The target is Cmr5, a bacterial protein associated with type III-B CRISPR systems. The site is a patch of helices and adjoining loops, where acidic and basic side chains surround several hydrophobic ones.

Target sequence: MCGETIMSNNTMIRGLQQGRASFAYEYANQIDDKLKNKFKSLAKSFPMLVKTNGLGAAVAFLFSKKDKEMGMYKLVGDSIVEWLKKDDRYKNYGLERLTDLKSLAEGAIKLNSPEYRALTIEILAFFNWLRRFAEGLAEDKK

Starting binder, a nanobody (VHH): QVQLVESGGGLVQAEGSLRLSCLVSGDGFDKYALGWYRQAPGKQREFVARIYTEISIFYADSVRGRFTISKDNSKKTLYLQMGSLQPEDTAVYYCRLKFGDTYWGQGTQVTVSS

Predicted complex (target, then binder):
Amino acid sequence: MCGETIMSNNTMIRGLQQGRASFAYEYANQIDDKLKNKFKSLAKSFPMLVKTNGLGAAVAFLFSKKDKEMGMYKLVGDSIVEWLKKDDRYKNYGLERLTDLKSLAEGAIKLNSPEYRALTIEILAFFNWLRRFAEGLAEDKK
Amino acid sequence: QVQLVESGGGLVQAEGSLRLSCLVSGDGFDKYALGWYRQAPGKQREFVARIYTEISIFYADSVRGRFTISKDNSKKTLYLQMGSLQPEDTAVYYCRLKFGDTYWGQGTQVTVSS
Repeated sequence: MCGETIMSNNTMIRGLQQGRASFAYEYANQIDDKLKNKFKSLAKSFPMLVKTNGLGAAVAFLFSKKDKEMGMYKLVGDSIVEWLKKDDRYKNYGLERLTDLKSLAEGAIKLNSPEYRALTIEILAFFNWLRRFAEGLAEDKK
Repeated sequence: QVQLVESGGGLVQAEGSLRLSCLVSGDGFDKYALGWYRQAPGKQREFVARIYTEISIFYADSVRGRFTISKDNSKKTLYLQMGSLQPEDTAVYYCRLKFGDTYWGQGTQVTVSS
């Protein structure tokens, strides 16, 4: 129902989706080869965590594990932070500042219901691309 | 087309400091995972530090607290500030770039005398 409904029919709409997709592709390409399978697994499971436990709990989970699995949880969390920092888009969702995963976790729990829902939708849309590229790039290395 | 040129190596006494630089030629500096690796005589190349973004920085345990990785996007340069150097830090230090493929510099020698 959001902006994705209009993307089917013109270049400007494709440009908006391509911004999300382009960022996700570039981010996944940075991931070290030895970590790609773990990154893929977490990128695939994180959307379900958001849907079942809510955005705030899901982000807090990544933050609580930031030092685990050679920093893989932190890298997944940082992908969200970096995407939302691009062009200051975090301001569209009611976040006053965004610098790192901790600030995302703190900001998310303070949002009103419409802001929280909008941010959740955006993060899920981003992960729709991130998980697909993470999977494709991991398979290329087999 | 991408080239990595390390500089700043040299001879330094134990407990000294040194700053390595890596100039990256080519497009897309901001898109790359950049890092430092080192290879001591008779050993395998080992991870030292990696920077994905200013918030996504990782260190090997052996250098945590003594080394600082950073980058300057305007100069397309990666840095490694090395402090409290020990003889065990003696190695050829390599700049590394990851974006799909992996690219390596030619290395710069760091020698720490006791």

Every structure and binding outcome here is computed rather than measured. Numbering runs sequentially along each chain, not by an antibody scheme. Each step changes the template, meaning the best design so far, and changes carry forward only where stated.

In the binder's CDR2, I55 rests on target D78 and V81 and hydrogen-bonds through its backbone to K74, while S56 hydrogen-bonds to target D78. How does I55Y/S56H stack up against the template?

Prediction: Far behind it. No reliable binding pose emerges. Two rings may be too bulky this close to the target helix.

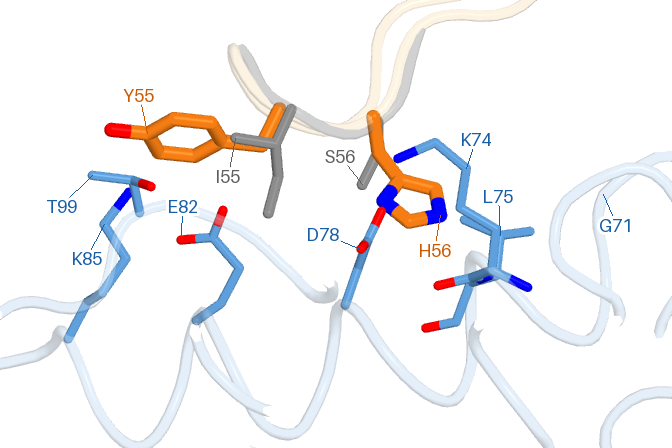
I55Y/S56H overlaid on the template's pose near target K74 and D78, with old side chains gray, new ones orange and target residues blue. Here and below, any dashes link polar atoms that lie close in one sampled model; the description keeps to bonds found in a majority of the models.

Binder K31, in CDR1, forms a salt bridge with target E26, and binder I55 touches target D78 and V81. Would K31Y/I55L be worth keeping?

Prediction: No, expected binding declines sharply. The binder's placement becomes uncertain, perhaps through losing the charge pair, though leucine's different branching could also matter.

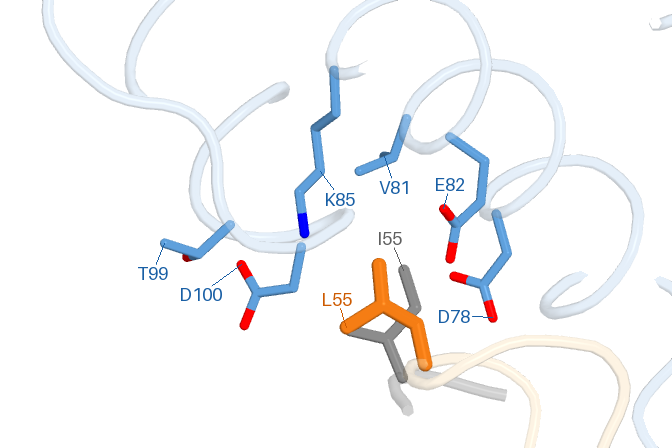
I55L beside target D78, V81 and E82.

Binder Y52, in CDR2, lies against target Q30, I31 and L75, while G100, in CDR3, makes backbone hydrogen bonds with target N29. Should Y52N/G100F bind worse than the template?

Prediction: Yes, far worse in the model, with no convincing pose. Asparagine offers less packing surface, and phenylalanine may disfavor a backbone shape that glycine allows.

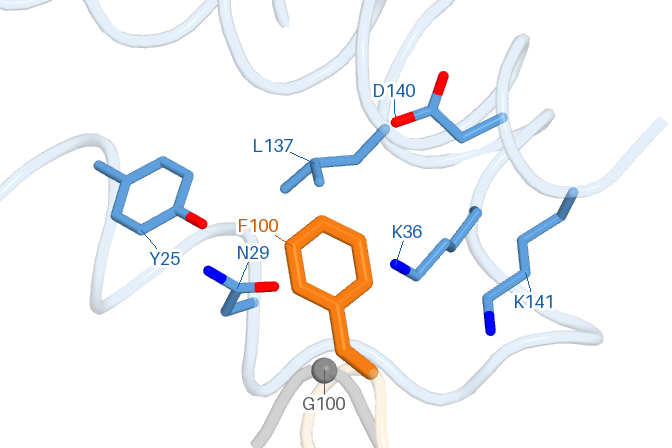
G100F overlaid on the template's pose near target Y25 and N29.

In CDR2, T53 hydrogen-bonds to target E82, and F58 covers target G71, K74 and L75. Would T53V/F58R be a step backward?

Prediction: Yes, modelled binding worsens greatly, and the complex is poorly defined. Valine lacks threonine's hydroxyl, and arginine would bring positive charge near target K74, so either could contribute.

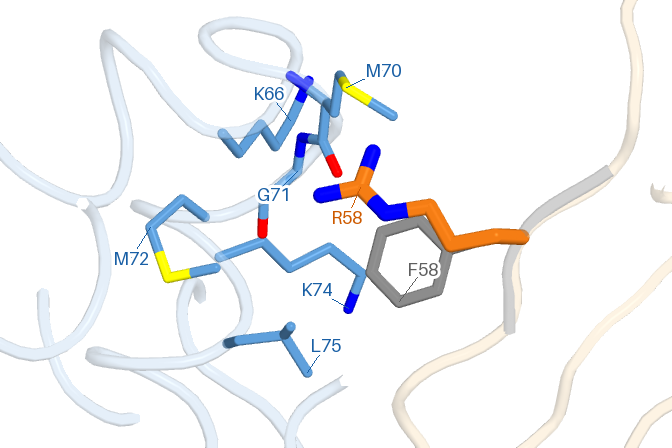
F58R overlaid on the template's pose near target G71, K74 and L75.

Binder K31 both leans on target E26 and pairs with its charge. Does K31N leave the target bound more firmly?

Prediction: No, much less firmly, as computed, and without a dependable pose. This lone change shows that the lysine matters in this template, probably because a short, neutral amide cannot replace its salt bridge.

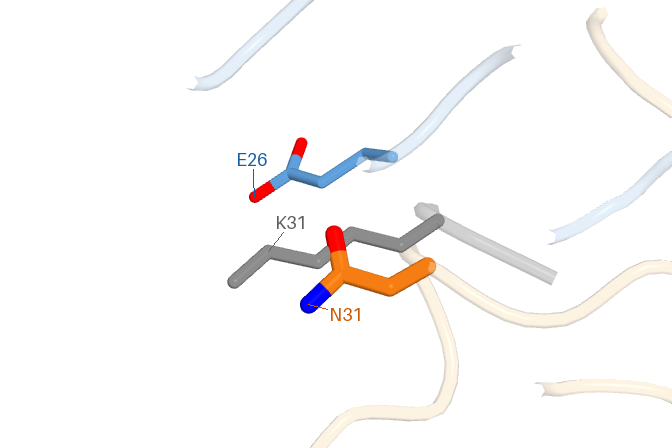
K31N beside target E26.

Binder R50, in CDR2, forms a salt bridge with target D32, and the binder's G100 backbone bonds to target N29. How does R50H/G100L compare with the template?

Prediction: Far behind it. The model cannot place the binder with confidence. Histidine lacks arginine's reach, and leucine may strain CDR3, but the effects cannot be separated.

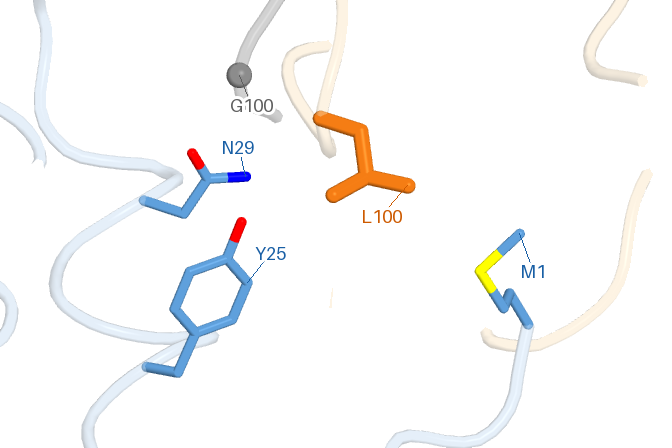
G100L near target Y25 and N29.

In CDR1, K31 pairs with target E26, and the small A33 sits against target Q30. Would K31Q/A33Y be worth adopting?

Prediction: No, expected binding falls steeply, leaving no trustworthy pose. Losing the lysine may be explanation enough, so this says little about tyrosine at position 33.

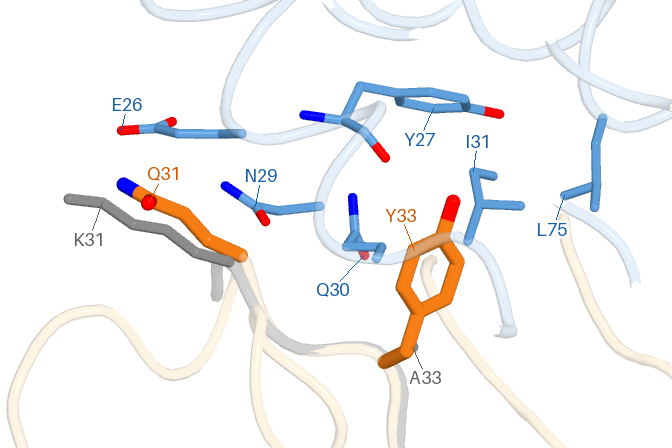
K31Q/A33Y overlaid on the template's pose near target E26 and Q30.

Binder T53 touches target E82 and hydrogen-bonds to it. Should T53H bind worse than the template?

Prediction: No, it is expected to bind better. The histidine contacts target F23, Y27, Q30 and E82 and hydrogen-bonds to Q30. This wider contact, which includes aromatic rings, probably outweighs the lost bond to E82. Elsewhere, binder R50 trades its salt bridge for a bond to the target's M70 backbone, and framework F47 meets M70. Binder K31 stops leaning on target E26 and gains a backbone bond to Q30. T53H joins the template.

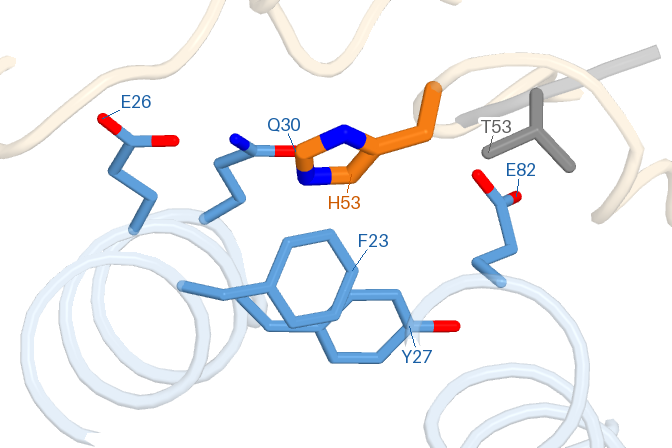
T53H among target F23, Y27, Q30 and E82.

Binder R50 now bonds to the backbone of target M70 and G71 and lies on L75, while binder S56 bonds to target D78. Would R50S/S56R set the binder back?

Prediction: Yes, computed binding worsens greatly, and no clear pose forms. Serine probably cannot span the gap that R50 crosses, and arginine at 56 may be too large despite the acids nearby.

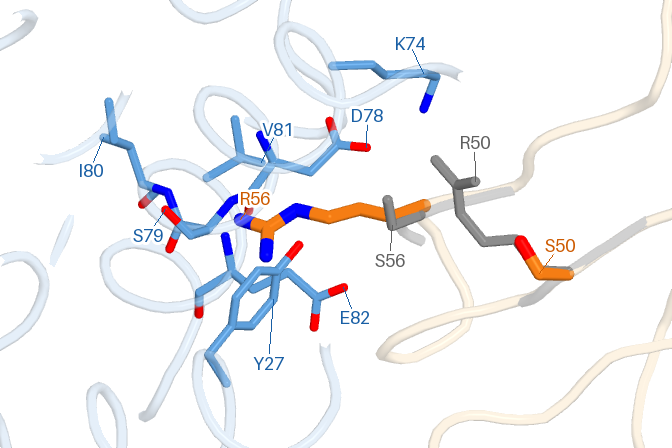
R50S/S56R overlaid on the template's pose near target K74, D78 and E82.

Binder I55 contacts target D78, V81 and E82, with a backbone bond to E82, and its neighbor S56 holds target D78. Does I55G/S56N give a firmer grip?

Prediction: No, a far weaker one in the model, with the placement unresolved. Glycine removes a packing side chain and may loosen CDR2, while asparagine's share is unknown.

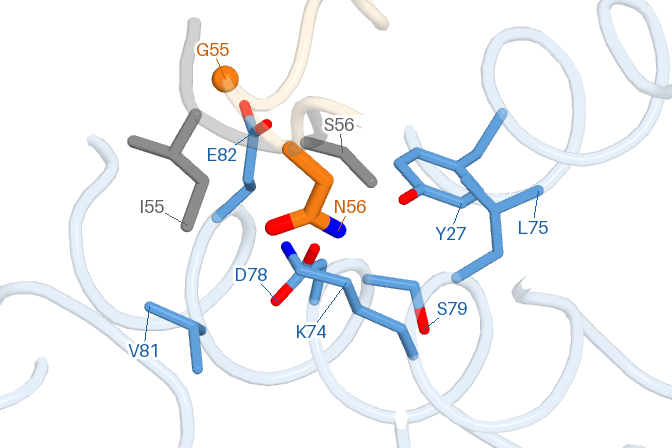
I55G/S56N overlaid on the template's pose near target D78, V81 and E82.

In CDR2, the E54 backbone hydrogen-bonds to target E82, and I57 only grazes target K74. Where does E54P/I57V stand against the template?

Prediction: Behind it. Proline rests on target E82 without the hydrogen bond, and valine still just brushes K74. The binder also loses the K31 bond to target Q30 and the F47 and R50 links to target M70. Proline, rigid and lacking a backbone NH, is the likelier cause, though it is not tested alone.

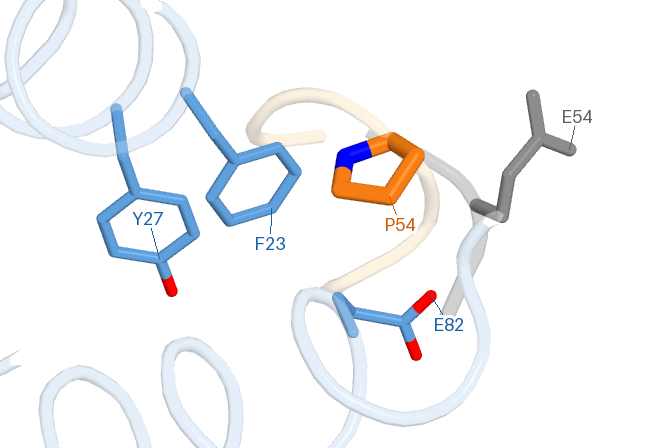
E54P near target F23, Y27 and E82.

Binder A33 touches target Q30. Binder Y52 bonds to that residue's backbone and lies against target Q30, I31 and L75. Would A33M/Y52F be worth keeping?

Prediction: Yes, modelled binding improves. Methionine reaches target Q30 and I31, while phenylalanine settles against Y27 and Q30. Better hydrophobic packing plausibly repays the loss of tyrosine's hydrogen bond, although neither change can be credited alone. Binder E54 now pairs with target K85 but also approaches the like-charged E82. Both changes carry forward.

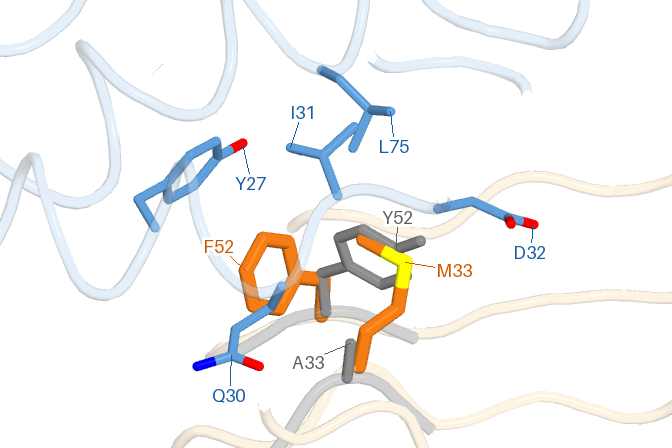
A33M/Y52F near target Y27, Q30, I31 and L75.

Binder H53 rests on target F23, Y27 and E82. Binder E54 sits by target E82 and K85, with a backbone bond to the former and a salt bridge to the latter. Should H53T/E54K bind worse than the template?

Prediction: No, it is expected to bind better. Threonine regains its hydrogen bond to target E82, while lysine makes no lasting contact. Binder M33 gains target Y27 and a backbone bond to Q30. Removing repulsion near E82 may help. Histidine's earlier advantage may also have faded because binder F52 now covers target F23 and Y27. This pair enters the template.

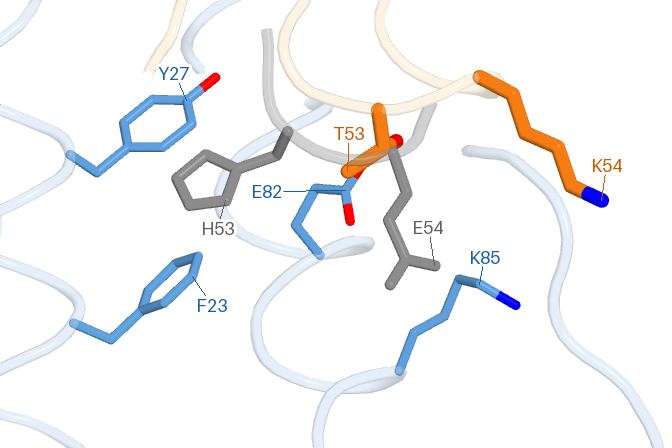
H53T/E54K near target F23, Y27, E82 and K85.

Binder S56 now touches target D78 and hydrogen-bonds to E82, while binder F58 lies over target M70 and G71. Would S56N/F58L be a step backward?

Prediction: Yes, computed binding worsens greatly. Asparagine bonds to target D78 instead of E82, and leucine reaches only M70. In CDR1, K31 and M33 lose their backbone bonds to target Q30, suggesting that a poorer local fit shifts the wider interface.

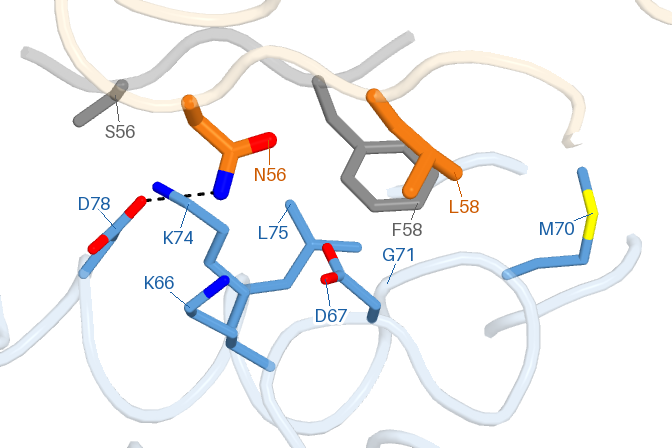
S56N/F58L near target M70, G71 and D78.

Binder R50 holds the backbone of target M70 and G71, and R96, in CDR3, forms a salt bridge with target D32. Does R50Y/R96F leave the target bound more firmly?

Prediction: No, much less firmly in the model. Tyrosine keeps the bond to target M70 and the contact with L75 but misses G71, and phenylalanine hardly reaches D32. The CDR1 backbone bonds to target Q30 also go. Aromatic rings seem poor substitutes for arginines facing backbone oxygens and a carboxylate.

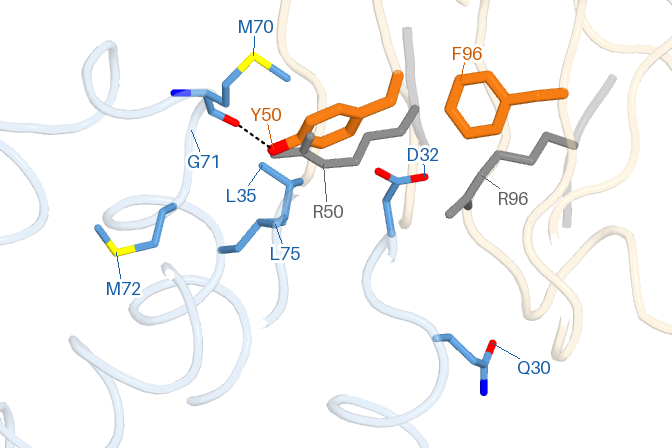
R50Y/R96F near target D32, M70, G71 and L75.

The ring of binder F58 sits on target M70 and G71. How does F58Q stack up against the template?

Prediction: Behind it. Glutamine contacts target G71, K74 and L75 and hydrogen-bonds to D78, but it leaves M70, and binder R50 loses its bond to target G71. New polar contacts must compete with water and apparently do not repay the loss of the ring.

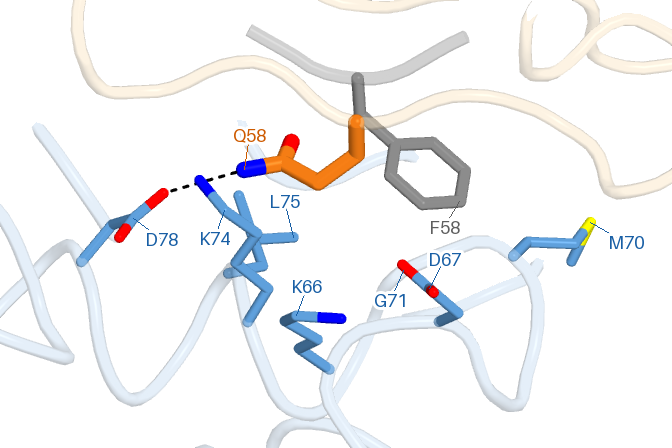
F58Q among target M70, G71, K74, L75 and D78.

Binder K31 now bonds to target Q30 through its backbone. K98, in CDR3, runs along target Q30, I31 and D32 and forms a salt bridge with D33. Would K31Q/K98Y be worth adopting?

Prediction: No, expected binding drops sharply. Glutamine keeps the backbone bond, while tyrosine touches target Q30, I31 and D33 and hydrogen-bonds to D33 and K36. Binder M33 and F52 lose some packing. Removing two positive charges near an acidic stretch is a plausible cause.

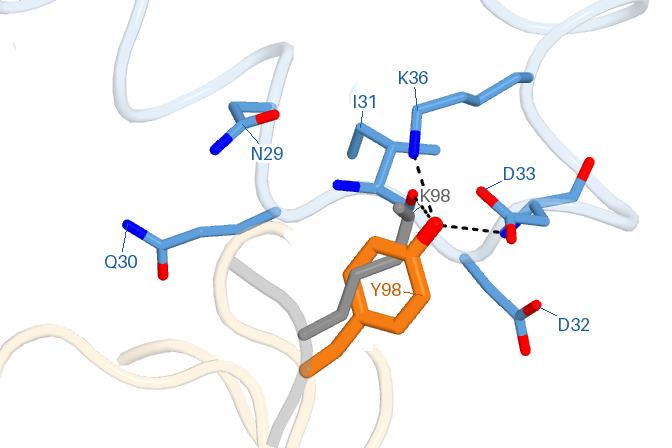
K98Y near target Q30, I31, D33 and K36.

Binder F52 nestles against target F23, Y27 and E82, while binder I57 skims target K74. Should F52E/I57V bind worse than the template?

Prediction: Yes, far worse as computed, with no credible pose. Glutamate is the likelier cause, since it removes aromatic packing and would put a negative charge beside target E82.

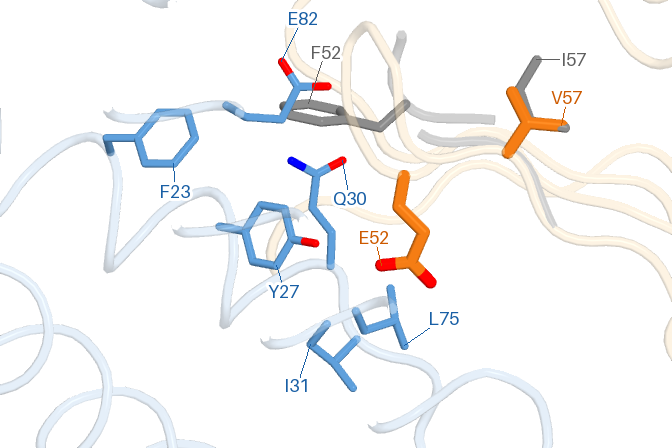
F52E/I57V overlaid on the template's pose near target F23, Y27 and E82.

The best design overall is the starting nanobody with A33M/Y52F/E54K, position 53 having returned to threonine. It is predicted to bind far better than the start, with a confidently modelled interface.

Final sequence: QVQLVESGGGLVQAEGSLRLSCLVSGDGFDKYMLGWYRQAPGKQREFVARIFTKISIFYADSVRGRFTISKDNSKKTLYLQMGSLQPEDTAVYYCRLKFGDTYWGQGTQVTVSS

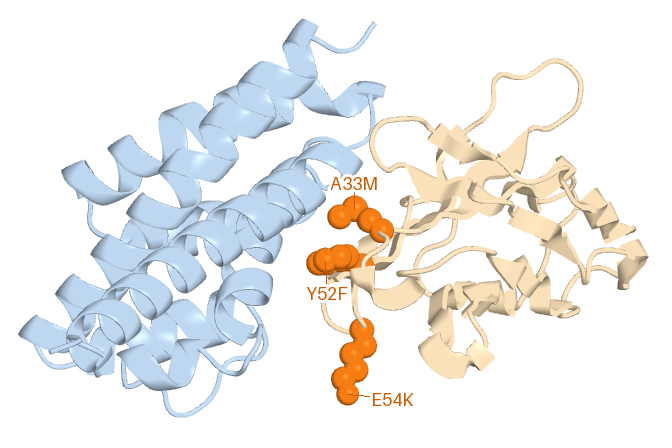
The final complex, with the target pale blue, the binder pale orange and side chains that differ from the start as orange spheres.

The predictions favor a binder that covers this target's hydrophobic patches. That means methionine at 33 against target Y27 and L75, phenylalanine at 52 against target F23 and Y27, and the rings of F47 and F58 over target M70.

Around that core, they favor positive or hydrogen-bonding groups facing the target's acids and backbone. Binder R96 and K98 pair with target D32 and D33, and binder R50 reaches the backbone of target M70 and G71. The small hydroxyl side chains of binder T53 and S56 suit target E82, with binder I55 packed alongside. Lysine is favored at 31 and 54 even without a steady side-chain contact, as is glycine at 100, whose backbone meets target N29.

The predictions argue against acidic side chains near target E82, bulk at binder 56 or 100, proline at 54, loss of the ring at 52 or 58, and removal of the interface's positive charges. Only the warnings about binder K31 and F58 rest on single changes; the others come from paired changes and are less certain.